Side-chain choices in a minibinder for 4a-hydroxytetrahydrobiopterin dehydratase

The target is an archaeal 4a-hydroxytetrahydrobiopterin dehydratase: MKPQNAKRKAKTTATFGVEDISLADEDCVPNVTGKQKLSTDEAQALLGQINPQWSIEDQPCIQRAFSFPDFATALAFVVKAGAVCEEQNHHADFQLGWGFAVVKIWSHDAGGLTRSDFILAAKIDLI

The starting minibinder: MDEEVRKRYRKMLEQIQELYEKYKDRGVDTIIFRSSERRLSPNLRLARHEIIMKNKDGDILYSSSQNFLYLAKDRDRR

Modelled complex:
């Protein structure tokens, strides 16, 4: 049984069914003494499970730009994303203007990205 | 994050609509909302929330920040 089209789909179909629960269905957890910091390989694997427009950036954070028709729709999105952040007790930075919003997620005090950063991104993808 | 800090995060996000309406005719181009939390010791936290509104030239039309120094509770686990 050949793995199905592993090149582009290796991220999901090769990750073996039982582990394919959606990140968006998980809940963010607090950082516990830094034990939740991801390795580079773990972060890359999780990046493959969220919208491809998310990218890992310098300090490590994950960041995605969203487009909208105007300022009002961009703001409505940011407010909804903020509500998800509050529900999950995991928070994001926002930048917005006419027609765009940028969401930046990172874990303070973790020394790197955590699974909760990607869980929050997955939930924000569903807005 | 401490309950009071979370309340302020949500309150400041909710204020963006009102602030935009107040400043939109003055040329608001970009609004930045930043939130950070830093561990100063095992139990001591410093949180900061910021709103910055800028025009297209980068001039600040509005700025607000709040800082919180608080003790992390055992609810965040050991």
């Amino acid at each position: 049984m050949k793995p199905q089209n592993a090149k582009r789909k290796a991220k999901t179909t090769a990750t073996f069914g039982v582990e394919d629960i959606s990140l968006a269905d998980e809940d963010c957890v607090p950082n516990v003494t830094g034990k939740q910091k991801l390795s580079t390989d773990e972060a890359q694997a999780l990046l493959g499970q969220i919208n491809p427009q998310w990218s890992i950036e310098d300090q490590p954070c994950i960041q995605r730009a969203f487009s909208f028709p105007d300022f009002a729709t961009a703001l409505a999105f940011v407010v909804k994303a903020g509500a998800v952040c509050e529900e999950q007790n995991h928070h994001a930075d926002f930048q917005l203007g006419w027609g765009f919003a940028v969401v930046k997620i990172w874990s303070h005090d973790a020394g790197g990205l955590t699974r909760s950063d990607f869980i929050l991104a997955a939930k924000i993808d569903l807005i | 994050m401490d309950e009071e800090v979370r309340k302020r995060y949500r309150k400041m996000l909710e204020q963006i609509q009102e602030l935009y309406e107040k400043y939109k005719d003055r040329g608001v181009d970009t609004i930045i909302f930043r939130s950070s939390e830093r561990r100063l010791s095992p139990n001591l936290r410093l949180a900061r929330h910021e709103i910055i509104m800028k025009n297209k030239d980068g001039d600040i039309l509005y700025s607000s920040s709040q800082n919180f120094l608080y003790l992390a509770k055992d609810r965040d686990r050991r």

All structures here are computed, so every effect on binding is a prediction rather than a measurement.

Problem. What does Arg6→Lys/Ser36→His/Arg78→Asn do to the starting binder?

Solution. Predicted binding is essentially unchanged, so the start remains the best design so far. Arg6, in the binder's first helix, forms a salt bridge with target Glu86, hydrogen-bonds to its backbone and rests against target Asn89. The shorter lysine only grazes both. Binder position 36 skims target His108 either way, and position 78 stays free.

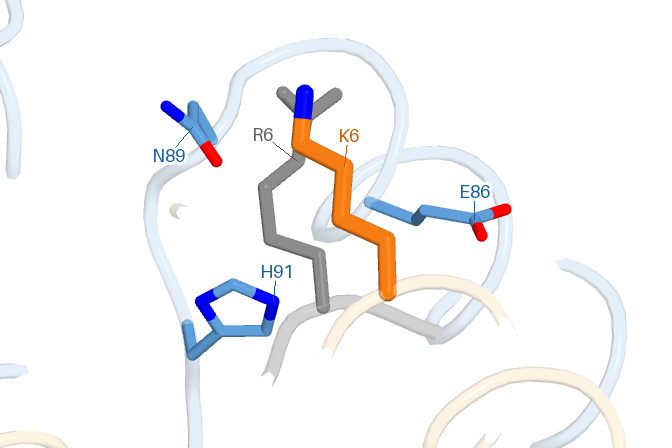
Arg6→Lys beside target Glu86, Asn89 and His91, with the old side chain gray, the new one orange and target residues blue. Each close-up shows one of several predicted models, with close polar atoms joined by dashes; only those that persist from model to model count as bonds in the text.

Problem. How does the binder fare with Met1→Tyr/Ile31→Trp/Arg77→Glu?

Solution. Predicted binding is greatly reduced, and the mutant is dropped. In the binder's first strand, Trp31 keeps isoleucine's contacts with target Phe71 and Leu96, including backbone pairing with Leu96. Tyr1 touches target Asn89 but loses the hydrogen bond to it and the contact with target His91, while Glu77 brushes target Pro30. Tryptophan may be too bulky, though its effect is not isolated.

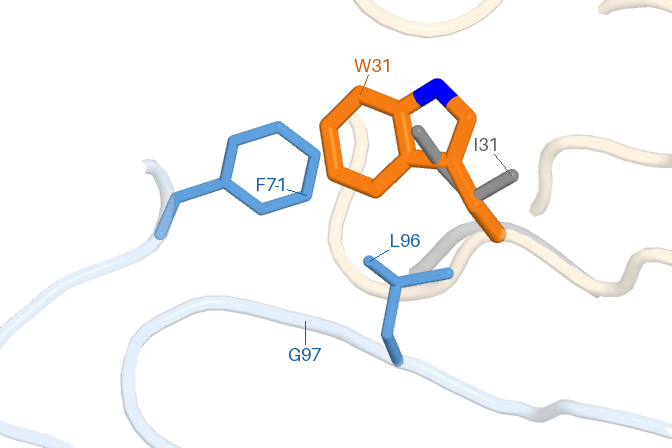
Ile31→Trp with target Phe71, Leu96 and Gly97.

Problem. What follows from Ile16→Glu/Glu37→Leu/Arg38→Glu?

Solution. A large predicted loss rules this mutant out. Originally, binder Ile16 lies against target Leu75, Glu37 meets target His108, and Arg38 just reaches target Asp109. The mutant cannot be placed reliably, so its contacts are unknown. A charge facing leucine, or an acid near aspartate, could plausibly be costly.

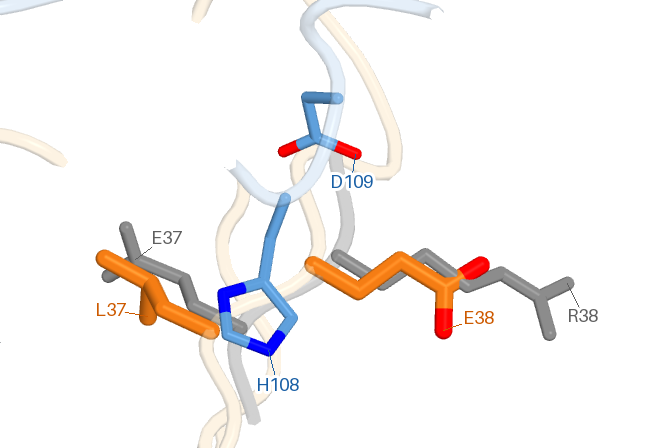
Glu37→Leu/Arg38→Glu laid onto the earlier design's pose, near target His108 and Asp109.

Problem. What is the effect of Arg6→Lys/Arg10→Lys/Ile31→Val?

Solution. The set is expected to hurt badly and is not kept. Both binder arginines engage target Glu86, whereas Lys6 hardly reaches it, Lys10 lets go, and the binder shifts. Val31 retains target Phe71 and Leu96. Since the first mutant tolerates Lys6, the cause may be weakening both Glu86 contacts together or shrinking residue 31.

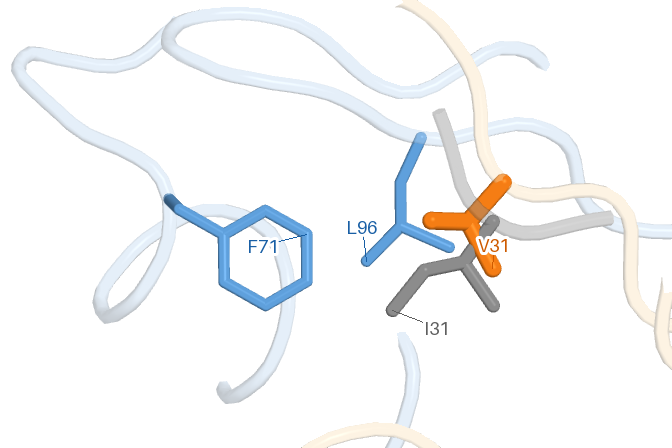
Ile31→Val against target Phe71 and Leu96.

Problem. How does Phe33→Leu/Arg75→Ala compare with the best design so far?

Solution. Predicted binding stays about level, and neither substitution is adopted. Binder Leu33 preserves the backbone pairing and packing with target Phe94, suggesting that this strand position needs no aromatic ring. Position 75, in the binder's tail, has no lasting contact either way. Binder Tyr9 loses its hold on target Cys85 and Ala92 without evident cost.

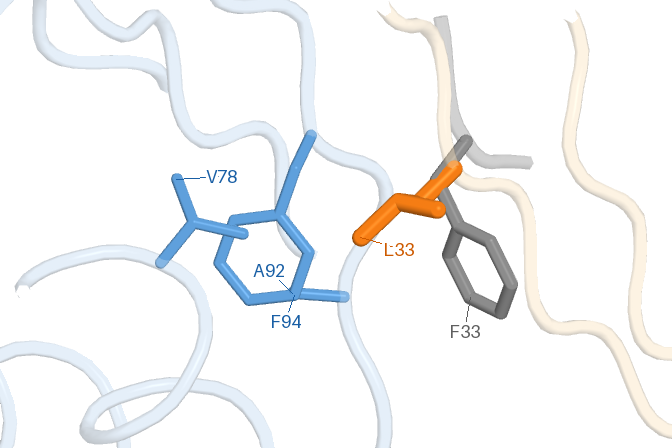
Phe33→Leu among target Val78, Ala92 and Phe94.

Problem. What happens with Leu13→Ser/Ile16→Leu/Glu37→Asn?

Solution. Predicted binding is sharply reduced, so the start stands. Binder Leu13 sits against target Gly82 and Phe94, but Ser13 meets target Val79 in a shifted pose. Leu16 keeps target Leu75, and Asn37 trades target His108 for Glu86. Glycine leaves room on a helix surface that leucine can fill, and small, polar serine probably cannot, although the other substitutions may contribute.

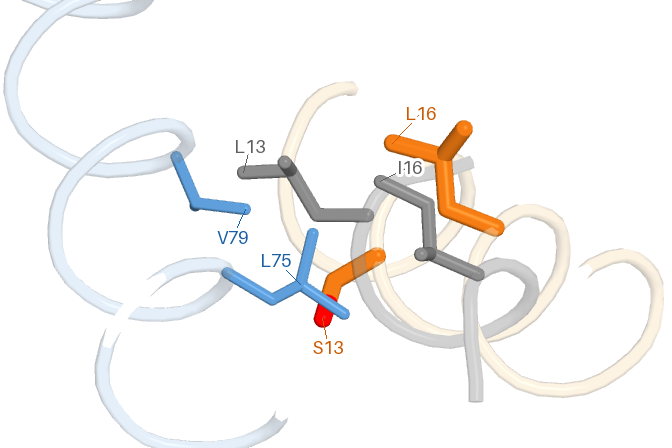
Leu13→Ser/Ile16→Leu near target Leu75 and Val79, with the old binder laid onto the new pose.

Problem. Where does Tyr20→Leu/Ile31→Tyr leave the binder?

Solution. It suffers a large predicted loss, and the pair is discarded. Binder Tyr20 and Ile31 converge on target Phe71 from helix and strand, with Ile31 also touching target Leu96. Exchanging aromatic and aliphatic shapes may spoil that fit, but the mutant's placement is too uncertain to tell.

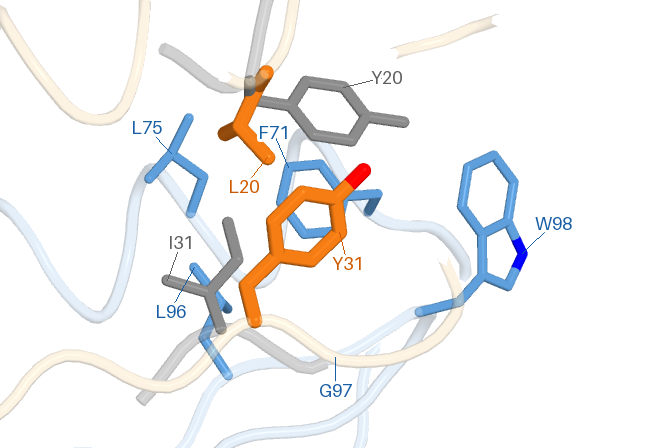
Tyr20→Leu/Ile31→Tyr with target Phe71, Leu75, Leu96 and Trp98.

Problem. What does Arg75→Ala/Arg78→Asn do?

Solution. It leaves predicted binding about the same and is not carried forward. Neither arginine in the binder's tail holds the target steadily. Ala75 now skims target Pro30, and Asn78 brushes target Asn31, Val32, Thr33 and His108, apparently too lightly to matter.

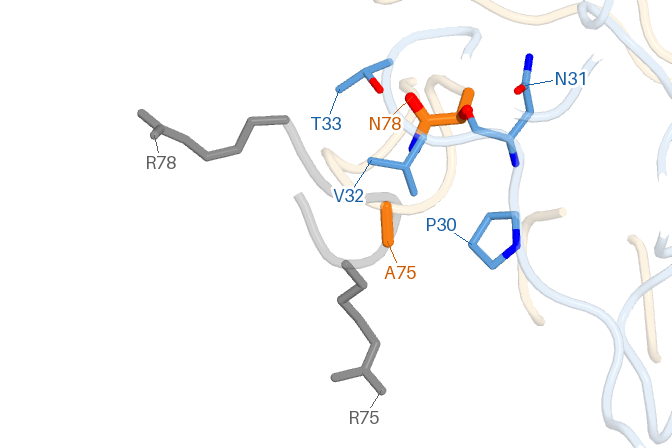
Arg75→Ala/Arg78→Asn near target Pro30, Asn31, Val32 and Thr33, with the old binder laid onto the new pose.

Problem. How does Met1→Tyr/Arg6→Lys/Tyr20→Val turn out?

Solution. Predicted binding falls steeply, and the mutant is set aside with no dependable pose. The original binder residues hold target Asn89 and His91 (Met1), Glu86 and Asn89 (Arg6), and Phe71 (Tyr20). Disturbing both ends of the helix at once may be more than the interface can absorb.

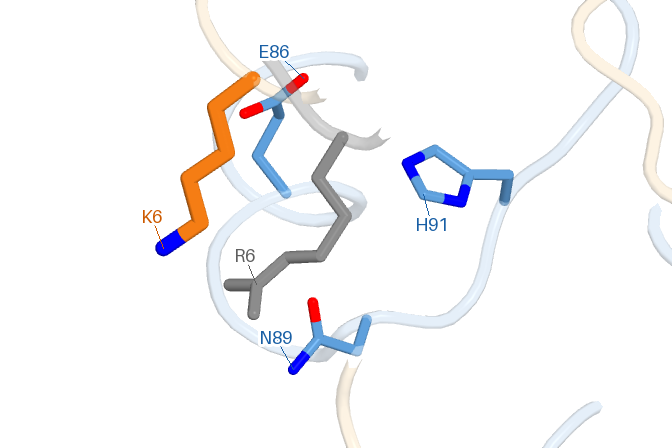
Arg6→Lys with target Glu86, Asn89 and His91.

Problem. What is the outcome of Leu13→Thr/Phe33→Lys?

Solution. The pair is expected to hurt greatly and is rejected. The binder shifts, with Thr13 meeting target Val79 in place of Gly82 and Phe94, much as serine does. Lys33 still pairs with target Phe94 but brings a charge to a hydrophobic patch. Either substitution could be responsible.

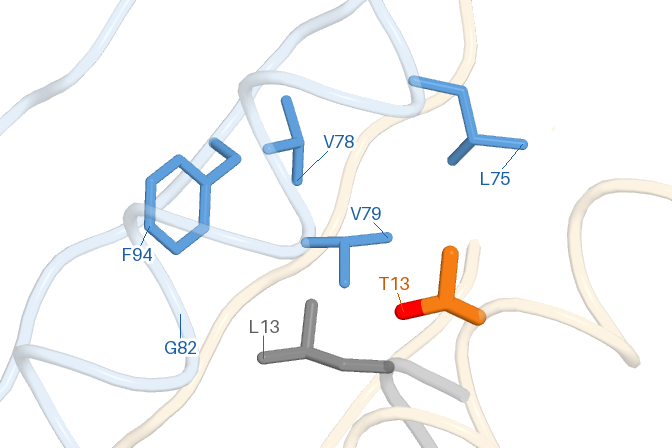
Leu13→Thr among target Leu75, Val78, Val79, Gly82 and Phe94.

Problem. What results from Met1→Asn/Leu13→Ser/Tyr20→Met?

Solution. The predicted loss is large, and the start is retained. No trustworthy pose shows what replaces the binder's contacts with target Asn89, His91, Gly82, Phe94 and Phe71. Every mutant with a small polar residue at binder position 13 fares poorly, which suggests a need for hydrophobic bulk without isolating it.

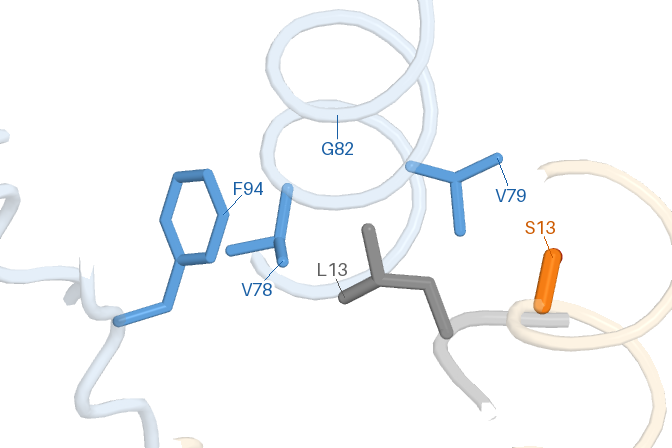
Leu13→Ser laid onto the earlier design's pose, near target Val78, Val79, Gly82 and Phe94.

Problem. How does the binder respond to Met1→Thr/Tyr9→Leu/Thr30→Arg?

Solution. Predicted binding is much reduced, and the mutant, whose placement is unclear, is dropped. Binder Tyr9 spreads across target Gly82, Cys85, Glu86 and His91 and hydrogen-bonds to the backbone of target Ala92. Leucine lacks its reach and hydroxyl, which may matter. So may replacing Met1, or putting a long arginine where Thr30 meets target Gln95.

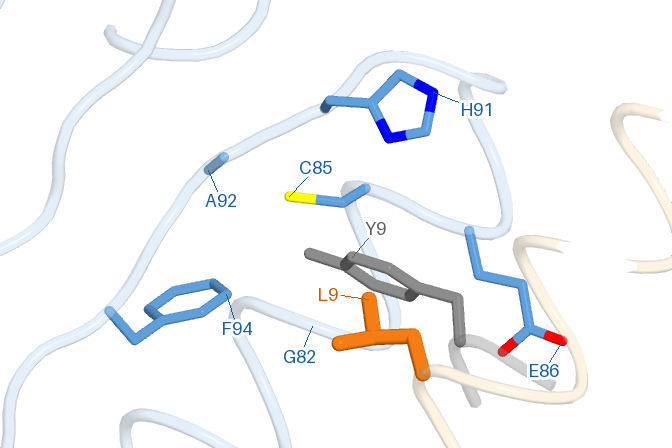
Tyr9→Leu with target Gly82, Cys85, Glu86, His91 and Ala92.

Problem. What comes of Ser36→Asp/Arg77→Asn?

Solution. Predicted binding is roughly unchanged, so neither substitution is kept. Binder Asp36 turns a faint contact with target His108 into packing and a hydrogen bond, while position 77 stays free. However, binder Glu37 loses His108, and binder Arg39 loses its backbone hydrogen bond to target Asp109. These changes may cancel.

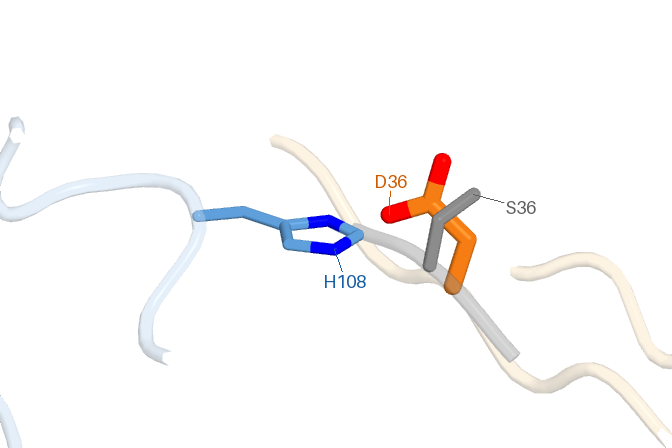
Ser36→Asp beside target His108.

Problem. How does Val28→Leu/Arg77→Asn/Arg78→Asn fare?

Solution. Predicted binding is improved, and this mutant becomes the best design so far. Val28, in a binder loop, has no stable contact, but the longer leucine reaches target Phe71. Asn78 now rests against target Thr33, and Asn77 remains free. Binder Tyr20 gains target Leu75 as binder Gln17 loses it. A fuller hydrophobic cluster around Phe71 is a likely explanation, since each asparagine also appears in neutral mutants, but Leu28 is never tested alone.

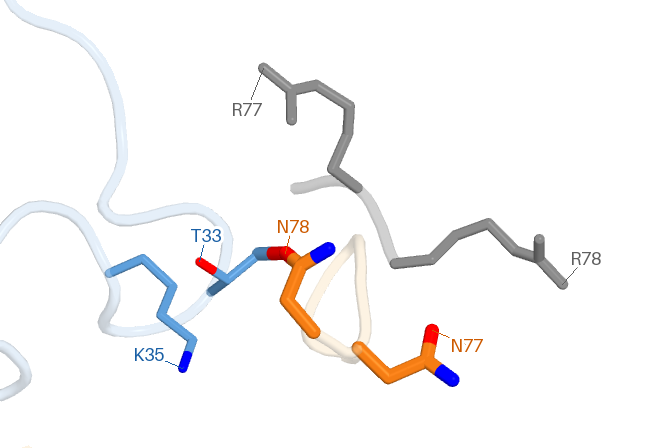
Arg77→Asn/Arg78→Asn near target Thr33 and Lys35, with the old binder laid onto the new pose.

Problem. What does Phe33→Leu/Phe68→Ile do to this new design?

Solution. It brings a predicted gain, and both substitutions are carried forward. Binder Leu33 holds target Phe94 as phenylalanine does, and position 68, in the binder's third strand, has no steady partner on the target before or after. Binder Met1 gains packing with target Asn89, while some other contacts fade. The contacts do not explain the gain. Because Leu33 appears earlier in a neutral mutant, Ile68 or the new background may matter.

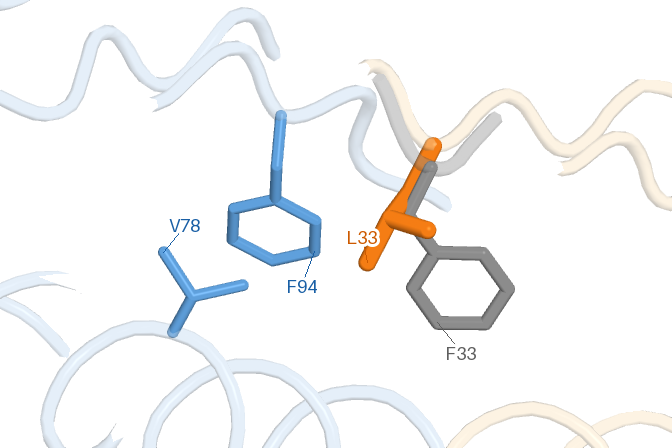
Phe33→Leu with target Val78 and Phe94.

Problem. What happens when Arg6→Lys/Ser36→His/Arg75→Ala is added?

Solution. Predicted binding holds about steady, and the set is not adopted. Binder Lys6 loses the salt bridge to target Glu86 but keeps the hydrogen bond to its backbone and adds one to target Asn89. His36 settles more closely against target His108, while Ala75 gives up faint contacts with target Asn31 and Val32. The exchanges appear to balance.

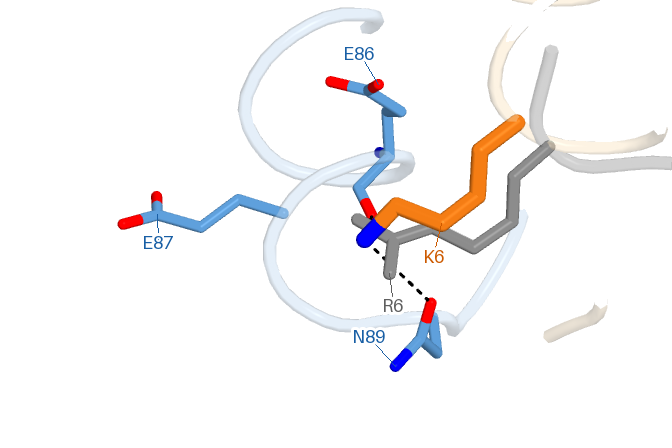
Arg6→Lys near target Glu86, Glu87 and Asn89.

The best design overall carries Val28→Leu/Phe33→Leu/Phe68→Ile/Arg77→Asn/Arg78→Asn, with a confidently modelled interface and better predicted binding than the start: MDEEVRKRYRKMLEQIQELYEKYKDRGLDTIILRSSERRLSPNLRLARHEIIMKNKDGDILYSSSQNILYLAKDRDNN

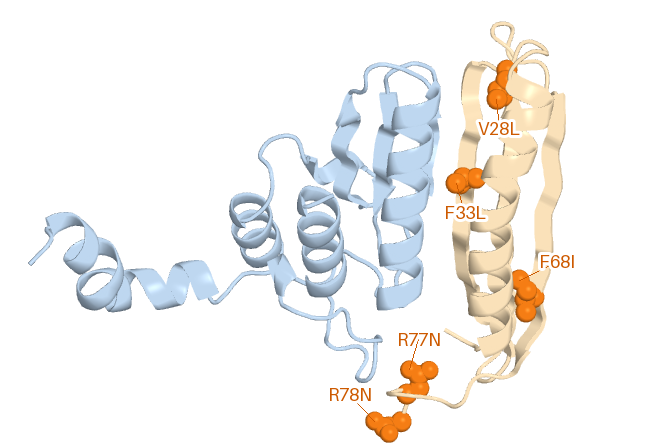
The final complex, with the target pale blue, the binder pale orange and side chains that differ from the start as orange spheres.

For this target, the predictions favor a binder strand that pairs with the backbone of target Phe94 and Leu96, with isoleucine at binder position 31 and leucine or phenylalanine at 33. They also favor hydrophobic cover for target Phe71 and Leu75, supplied by binder Ile16, Tyr20, Leu28 and Ile31. Along the binder's helix, the bulky Tyr9 and Leu13 cover target Gly82, and a basic residue at position 6 faces target Glu86, with lysine tolerated in the mutants that keep Met1 and Arg10. In the final model, binder Ser35 and Arg45 add polar links, the first to target Asp93 and His108 and the second to target Asp109. Binder position 36 and the tail accept several substitutions.

The predictions disfavor small polar residues at binder position 13, charges at 16 or 33, losing the rings at 9 or 20, and resizing residue 31, although each warning rests on mutants with several substitutions.